Designing a minibinder for a bacterial GIY-YIG domain-containing protein

Target sequence: MWYVYILKSQKNKRLYTGITNDLKRRFSEHNSNRGGKYTSRNAPFKLIFYEAYSNKRDAAEAEKFFKSGYGREVLKKDKLKHYFETNR

Starting binder sequence: MAKEYIAKSLEELEEIVKKLKEEKEPAIISFGDNVYILGKVGGKLLASLISKSDYETKSPDEKKVILKTLSKEFLDEASKTLLWVAELLEQ

Predicted starting complex, target first:
Amino acid sequence: MWYVYILKSQKNKRLYTGITNDLKRRFSEHNSNRGGKYTSRNAPFKLIFYEAYSNKRDAAEAEKFFKSGYGREVLKKDKLKHYFETNR
Amino acid sequence: MAKEYIAKSLEELEEIVKKLKEEKEPAIISFGDNVYILGKVGGKLLASLISKSDYETKSPDEKKVILKTLSKEFLDEASKTLLWVAELLEQ
């Protein structure tokens, strides 16, 4: 199963979008020295959203969409709109 | 339509998950400030997490989870992730 997930940095408050077949492992990597250069520097992260698909292609399309300019607007104005109103 | 559950503790959440795995049923589960969805939404088999506030503003069509028997493999993996995330977010 493939997860498209959104993390919020507790350090700089920015969002990170990723894709994985093992959400627990990947989340742990992002919050340690092993999650990649930018994500390791901005730990700790809070998981605020995920969608999991049985098909990798569906998940990859979703990740590509959420990383696009329009997809980021959809995230802000639709899927996470009220999250940010209640969680600073 | 899938059944909606409200869990008030990790123990209740585990009991709901156990029931869903045995019955192979889709569900919408409220726990803490979040909603977990297990089922088919928008023509795709989906497990997801969304804030309760954002879920409550969705249209009826966006909230529609298809009543379809779910595979054991999907439920086993999705429920493990759901329980781990629920415990994580309670910290």

All structures and binding effects described here are predicted by computation, not measured in a laboratory.

What happens when the starting binder, our first baseline, has serine 53 changed to aspartate, glutamate 77 to tyrosine, alanine 78 to serine and tryptophan 84 to tyrosine? The variant ranks far lower, with no reliable binding arrangement. Originally, Glu77 and Ala78 touch target Met1, and Trp84 lies against target Leu23, Lys24 and Phe27. Shrinking that ring may uncover a hydrophobic patch, but no substitution is tested alone.

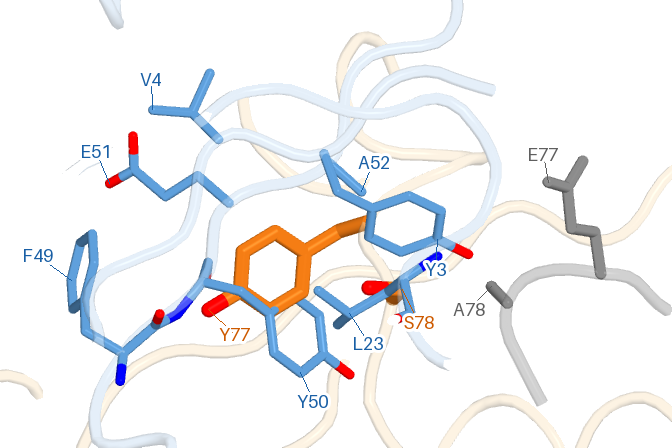
Glutamate 77 to tyrosine and alanine 78 to serine, overlaid on the baseline pose near target Tyr3 and Tyr50, with old side chains gray, new ones orange and target residues blue. These views use one predicted model apiece and draw its polar contacts as dashes; the description keeps to bonds found in a majority of the models.

How about phenylalanine 74 to tyrosine, glutamate 77 to tryptophan, alanine 78 to serine and leucine 88 to methionine? These are expected to reduce affinity sharply, and the binder's placement becomes uncertain. All lie in its third helix, where Phe74, Glu77 and Ala78 meet target Met1 and Leu88 meets target Phe27. Added bulk and polarity around Met1 may fit poorly.

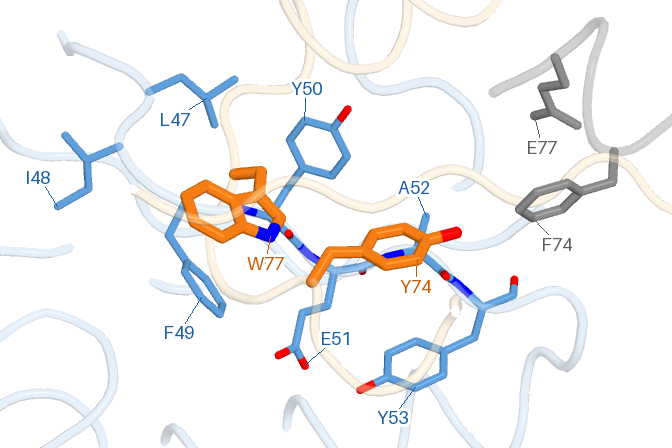
Phenylalanine 74 to tyrosine and glutamate 77 to tryptophan, overlaid on the baseline pose near target Tyr50 to Tyr53.

In the binder's fourth strand, what follows from serine 48 to alanine and leucine 49 to lysine? The result is a much poorer predicted binder that cannot be placed reliably. In the baseline, Ser48 touches target Glu51, while Leu49 rests against target Phe49 and Tyr50 and pairs with the Tyr50 backbone. Burying a charge among those rings is probably costly.

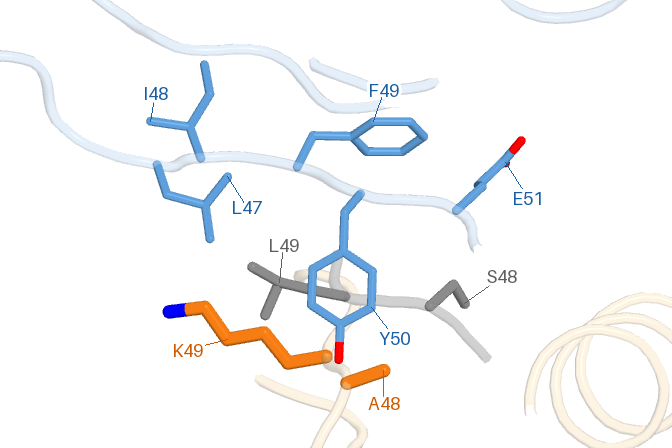
Leucine 49 to lysine and serine 48 to alanine, overlaid on the baseline pose beside target Leu47 to Glu51.

What if lysine 44 goes to asparagine, leucine 45 to aspartate, leucine 49 to tryptophan and aspartate 54 to threonine? Binding is predicted to be far weaker, with no dependable model of the complex. The round removes Lys44's salt bridge to target Asp58 and the carboxylate with which Asp54 hydrogen-bonds to the backbone of target Lys81, His82 and Tyr83. Either loss could matter, as could the bulky tryptophan.

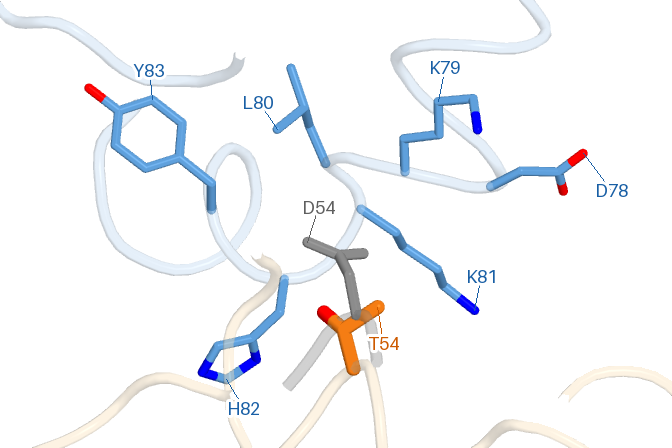
Aspartate 54 to threonine, with target Asp78 to Tyr83.

Does glutamate 90 to serine, near the binder's end, make a difference? It is expected to enhance affinity, and it becomes the baseline. Neither side chain keeps contact with the target. Binder Leu46 now touches target Met1, but the contacts offer no direct explanation.

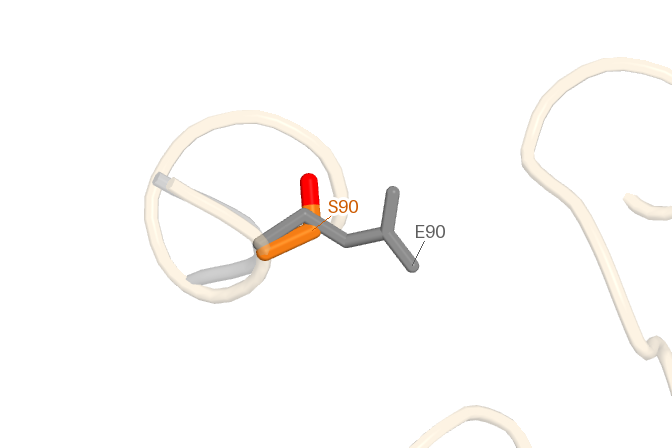
Glutamate 90 to serine, with no target residue close enough to draw.

Next, what do lysine 44 to methionine, aspartate 54 to phenylalanine, phenylalanine 74 to methionine and leucine 82 to methionine do? The ranking is about level, so the baseline stays. Met44 keeps touching target Asp58 but leaves Tyr53. Phe54 trades hydrogen bonds for packing against target Asp78, Lys79 and His82, and Met74 reaches target Met1 as well as Ser54. Gains may offset losses.

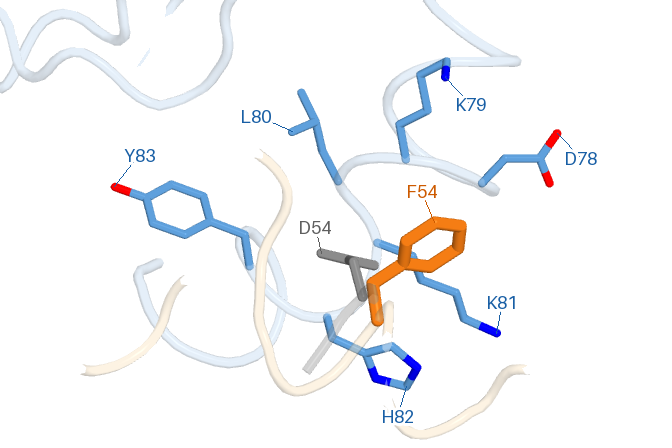
Aspartate 54 to phenylalanine, with target Asp78 to Tyr83.

How does the binder respond to leucine 45 to arginine, leucine 49 to methionine, threonine 57 to histidine and glutamate 77 to phenylalanine? Predicted affinity is essentially unchanged, and none is kept. Met49 extends its reach to target Leu47 and Ile48. Arg45 forms a salt bridge with target Glu51 but sits near the like-charged Lys79. His57 and Phe77 keep their predecessors' partners, target His82 and Met1.

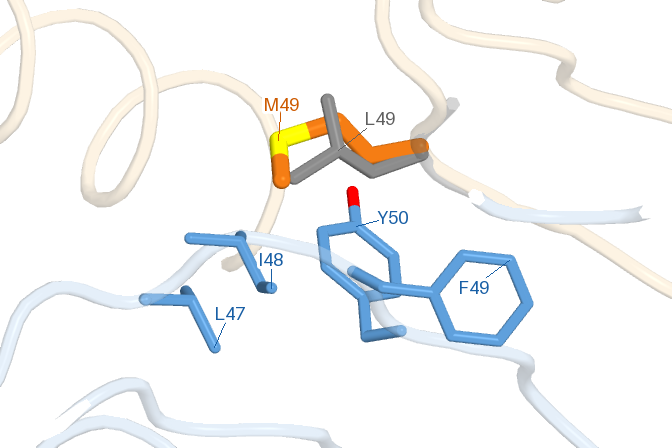
Leucine 49 to methionine, with target Leu47 to Tyr50.

And leucine 49 to isoleucine, aspartate 54 to glutamate, lysine 58 to valine and alanine 78 to glutamine? Together they are predicted to destabilize the complex greatly, leaving its geometry unresolved. Isoleucine branches beside the paired backbone, glutamate lengthens a hydrogen-bonding side chain, and glutamine adds bulk by target Met1. Any of these might disturb the fit.

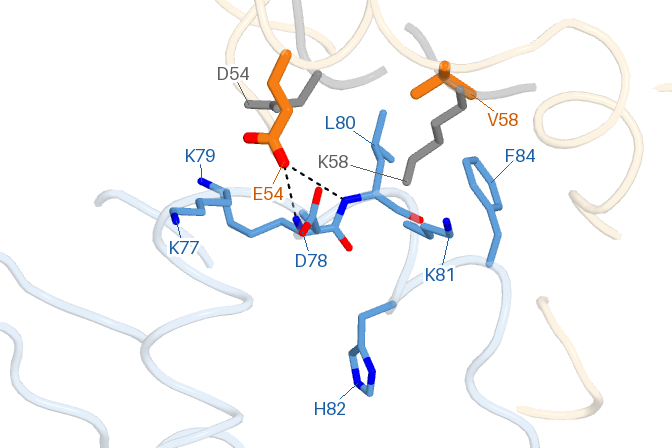
Aspartate 54 to glutamate and lysine 58 to valine, with target Lys77 to His82 and Phe84.

What comes of pairing leucine 49 to methionine with phenylalanine 74 to isoleucine? This design ranks higher and is the new baseline. Met49 again spans target Leu47, Ile48, Phe49 and Tyr50 while keeping its backbone hydrogen bond. Ile74 leaves target Ser54 and only grazes Met1. Methionine's wider coverage is a plausible cause, though the two substitutions are not separated.

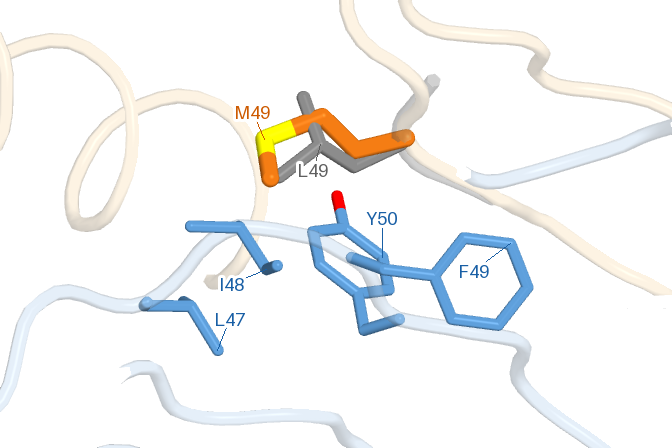
Leucine 49 to methionine, beside target Leu47, Ile48, Phe49 and Tyr50.

What does methionine 49 to isoleucine do alone? The binder is predicted to bind more weakly. Ile49 retains target Phe49, Tyr50 and the backbone bond but loses Leu47 and Ile48, and binder Lys44 loses its salt bridge. A shorter, branched side chain seems to fill this site less well.

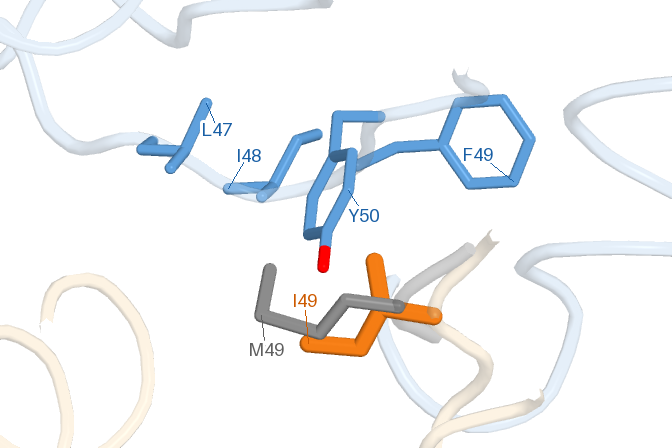
Methionine 49 to isoleucine, with target Leu47 to Tyr50.

Now take methionine 49 to tyrosine with aspartate 54 to leucine: what results? The pair ranks far lower. Tyr49 hydrogen-bonds to the backbone of target Ile48 and Phe49, but the strand pairing with Tyr50 disappears. Leu54 gives up aspartate's hydrogen bonds and touches only target Lys79. The rigid ring may push the strands apart.

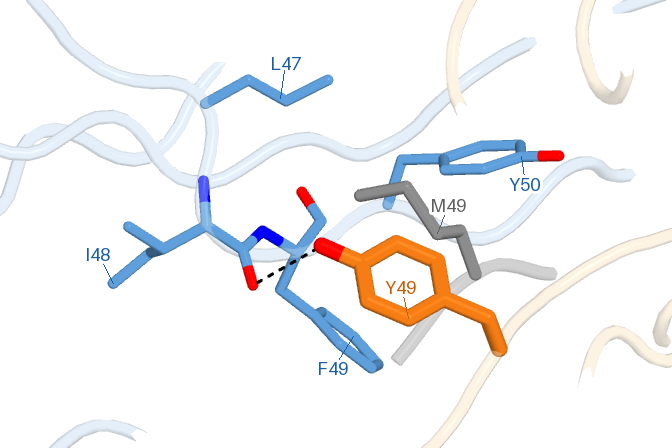
Methionine 49 to tyrosine, with target Leu47 to Tyr50.

What is the effect of methionine 49 to phenylalanine, isoleucine 50 to glutamine, tryptophan 84 to leucine and valine 85 to isoleucine? A large drop in affinity is expected, and no trustworthy pose emerges. The round puts a ring at the strand contact, shrinks the cover over target Leu23 and Phe27, and enlarges the side chain against target Leu47 and Tyr50. Their separate costs are unknown.

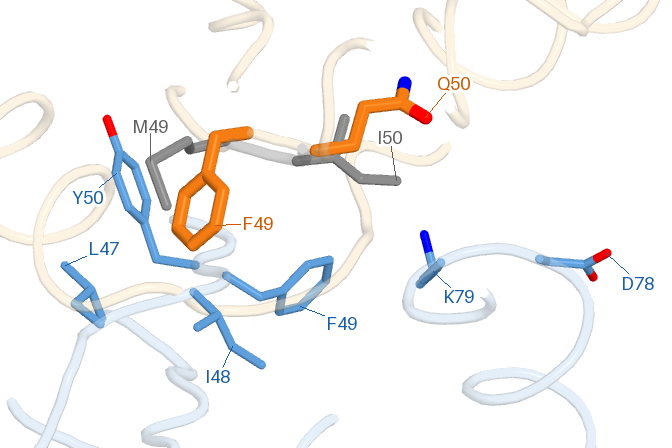
Methionine 49 to phenylalanine and isoleucine 50 to glutamine, overlaid on the baseline pose near target Phe49, Tyr50, Asp78 and Lys79.

How does methionine 49 to lysine fare by itself? It gives a far poorer predicted binder with no settled position on the target. Lysine is long and flexible like methionine, so its charge is the likely problem on the nonpolar surface from target Leu47 to Tyr50.

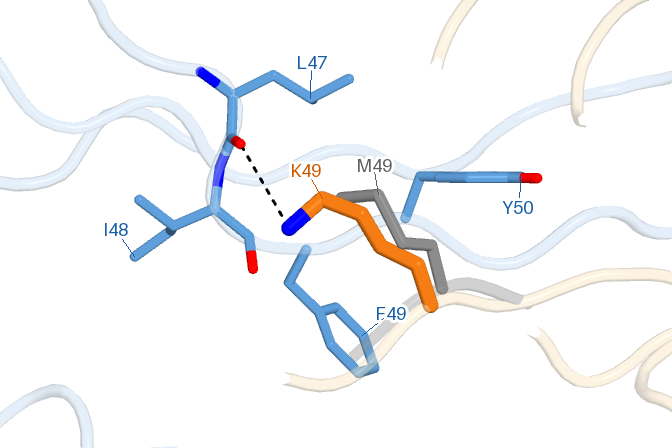
Methionine 49 to lysine, with target Leu47 to Tyr50.

In the third helix, what about leucine 82 to phenylalanine and tryptophan 84 to tyrosine? The design is predicted to bind much more weakly. Phe82, like leucine, merely brushes target Tyr50, whereas Tyr84 keeps target Lys24 but loses Leu23 and Phe27. That lost hydrophobic coverage is the likelier cause.

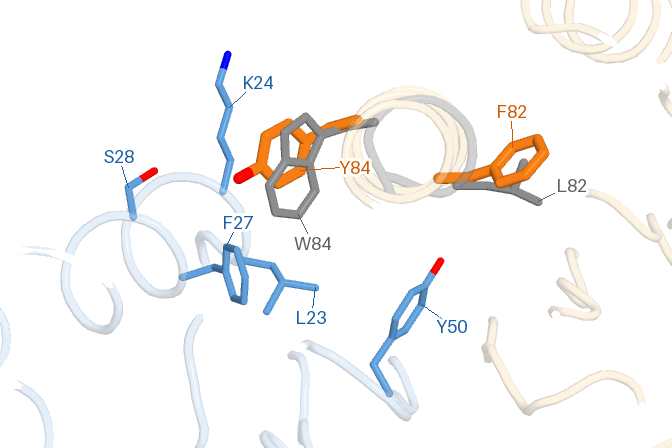
Tryptophan 84 to tyrosine and leucine 82 to phenylalanine, with target Leu23, Lys24, Phe27 and Tyr50.

Do leucine 82 to valine and leucine 88 to methionine change the picture? The design ranks about the same, and the baseline holds. Val82 remains marginal to the interface. Met88 keeps target Phe27 and adds Leu47, while binder Val85 loses target Tyr50, perhaps an even exchange.

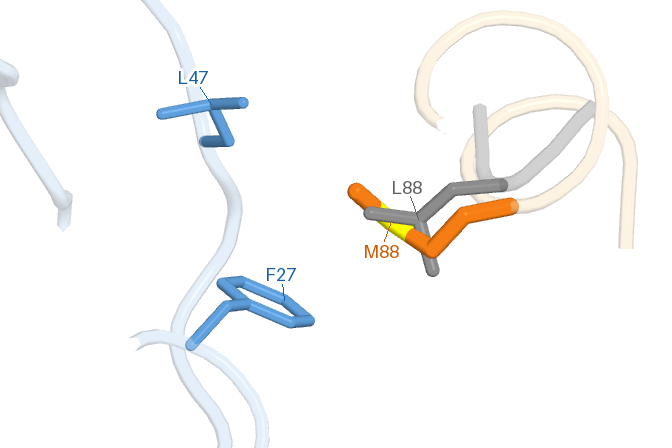
Leucine 88 to methionine, with target Phe27 and Leu47.

What does lysine 44 to isoleucine, in a binder loop, bring? It is expected to reduce affinity. Ile44 still touches target Tyr53 and Asp58 but cannot form the salt bridge. Charge probably helps here, although methionine was tolerated alongside other substitutions.

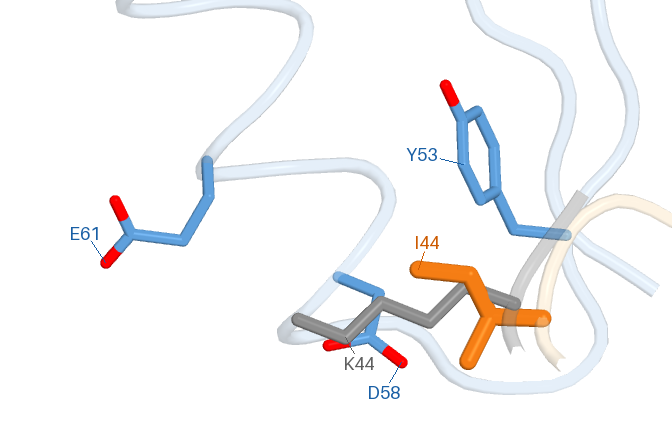
Lysine 44 to isoleucine, with target Tyr53, Asp58 and Glu61.

Where does alanine 47 to glutamine lead? The variant ranks lower. Gln47 preserves the backbone bond to target Ala52 and adds packing and a hydrogen bond with target Tyr50, yet binder Met49 loses target Leu47. The larger side chain may displace better packing nearby.

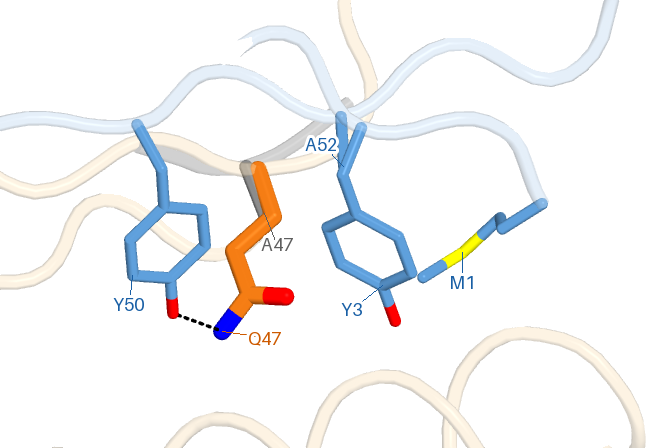
Alanine 47 to glutamine, with target Met1, Tyr3, Tyr50 and Ala52.

What happens with valine 41 to lysine, leucine 45 to glutamine, aspartate 54 to leucine and glutamate 62 to glutamine? The set is predicted to stabilize the complex and becomes the baseline. Previously out of contact, positions 41 and 62 now engage: Lys41 hydrogen-bonds to the backbone of target Arg88, and Gln62 touches target Phe84. Gln45 adds a hydrogen bond to target Glu51, while Leu54 drops aspartate's hydrogen bonds and lies against target Leu80. No substitution can take sole credit, but Leu54's presence suggests that Tyr49 was the problem in their earlier pairing.

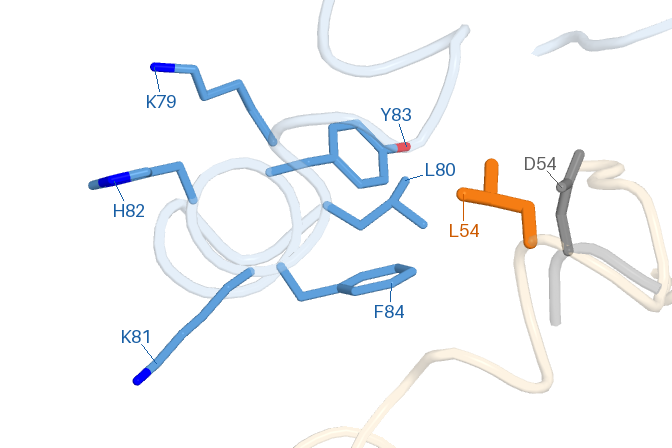
Aspartate 54 to leucine, with target Lys79 to Phe84.

How do threonine 57 to phenylalanine and threonine 81 to tyrosine compare? They rank far lower, and the binding mode is no longer well defined. Thr57 only skims target Leu80 and Phe84, but Thr81 nestles against target Tyr3 and Tyr50, hydrogen-bonding to Tyr3. A large ring may not fit there.

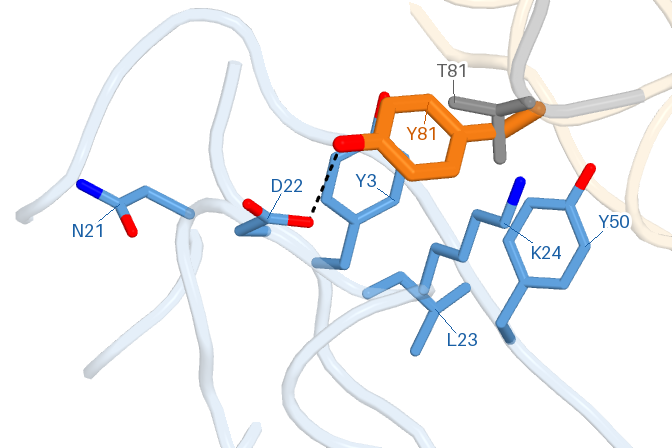
Threonine 81 to tyrosine, with target Tyr3, Leu23 and Tyr50.

The best design ranks far higher than the start and has a confidently predicted interface. It carries Lys41, Gln45, Met49, Leu54, Gln62, Ile74 and Ser90.

Final binder sequence: MAKEYIAKSLEELEEIVKKLKEEKEPAIISFGDNVYILGKKGGKQLASMISKSLYETKSPDQKKVILKTLSKEILDEASKTLLWVAELLSQ

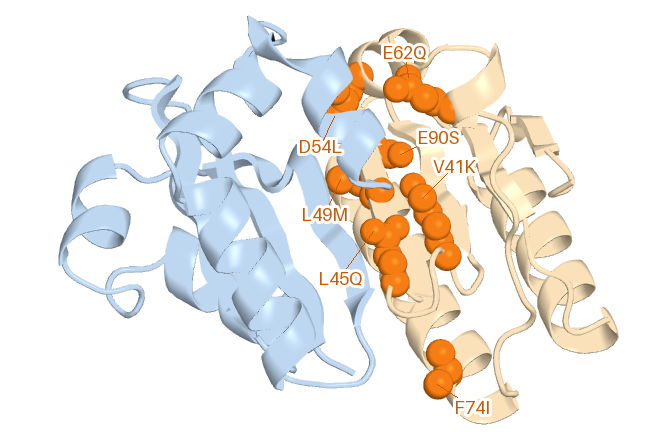
The final complex, with the target pale blue, the binder pale orange and side chains that differ from the start as orange spheres.

For this target, the predictions favor a binder strand that pairs with the backbone of target Tyr50 and Ala52, with a small residue at binder position 47 and a flexible, nonpolar methionine at 49. They favor a helix offering Trp84 to target Leu23 and Phe27, a compact Thr81 to target Tyr3, and aliphatic side chains at 85 and 88. At the edges, they support Lys44 opposite target Asp58 and, as a group, Lys41, Gln45, Leu54 and Gln62. They disfavor lysine or isoleucine at 49 and, on the evidence of combined substitutions, rings at 49 or 81 and smaller side chains at 84.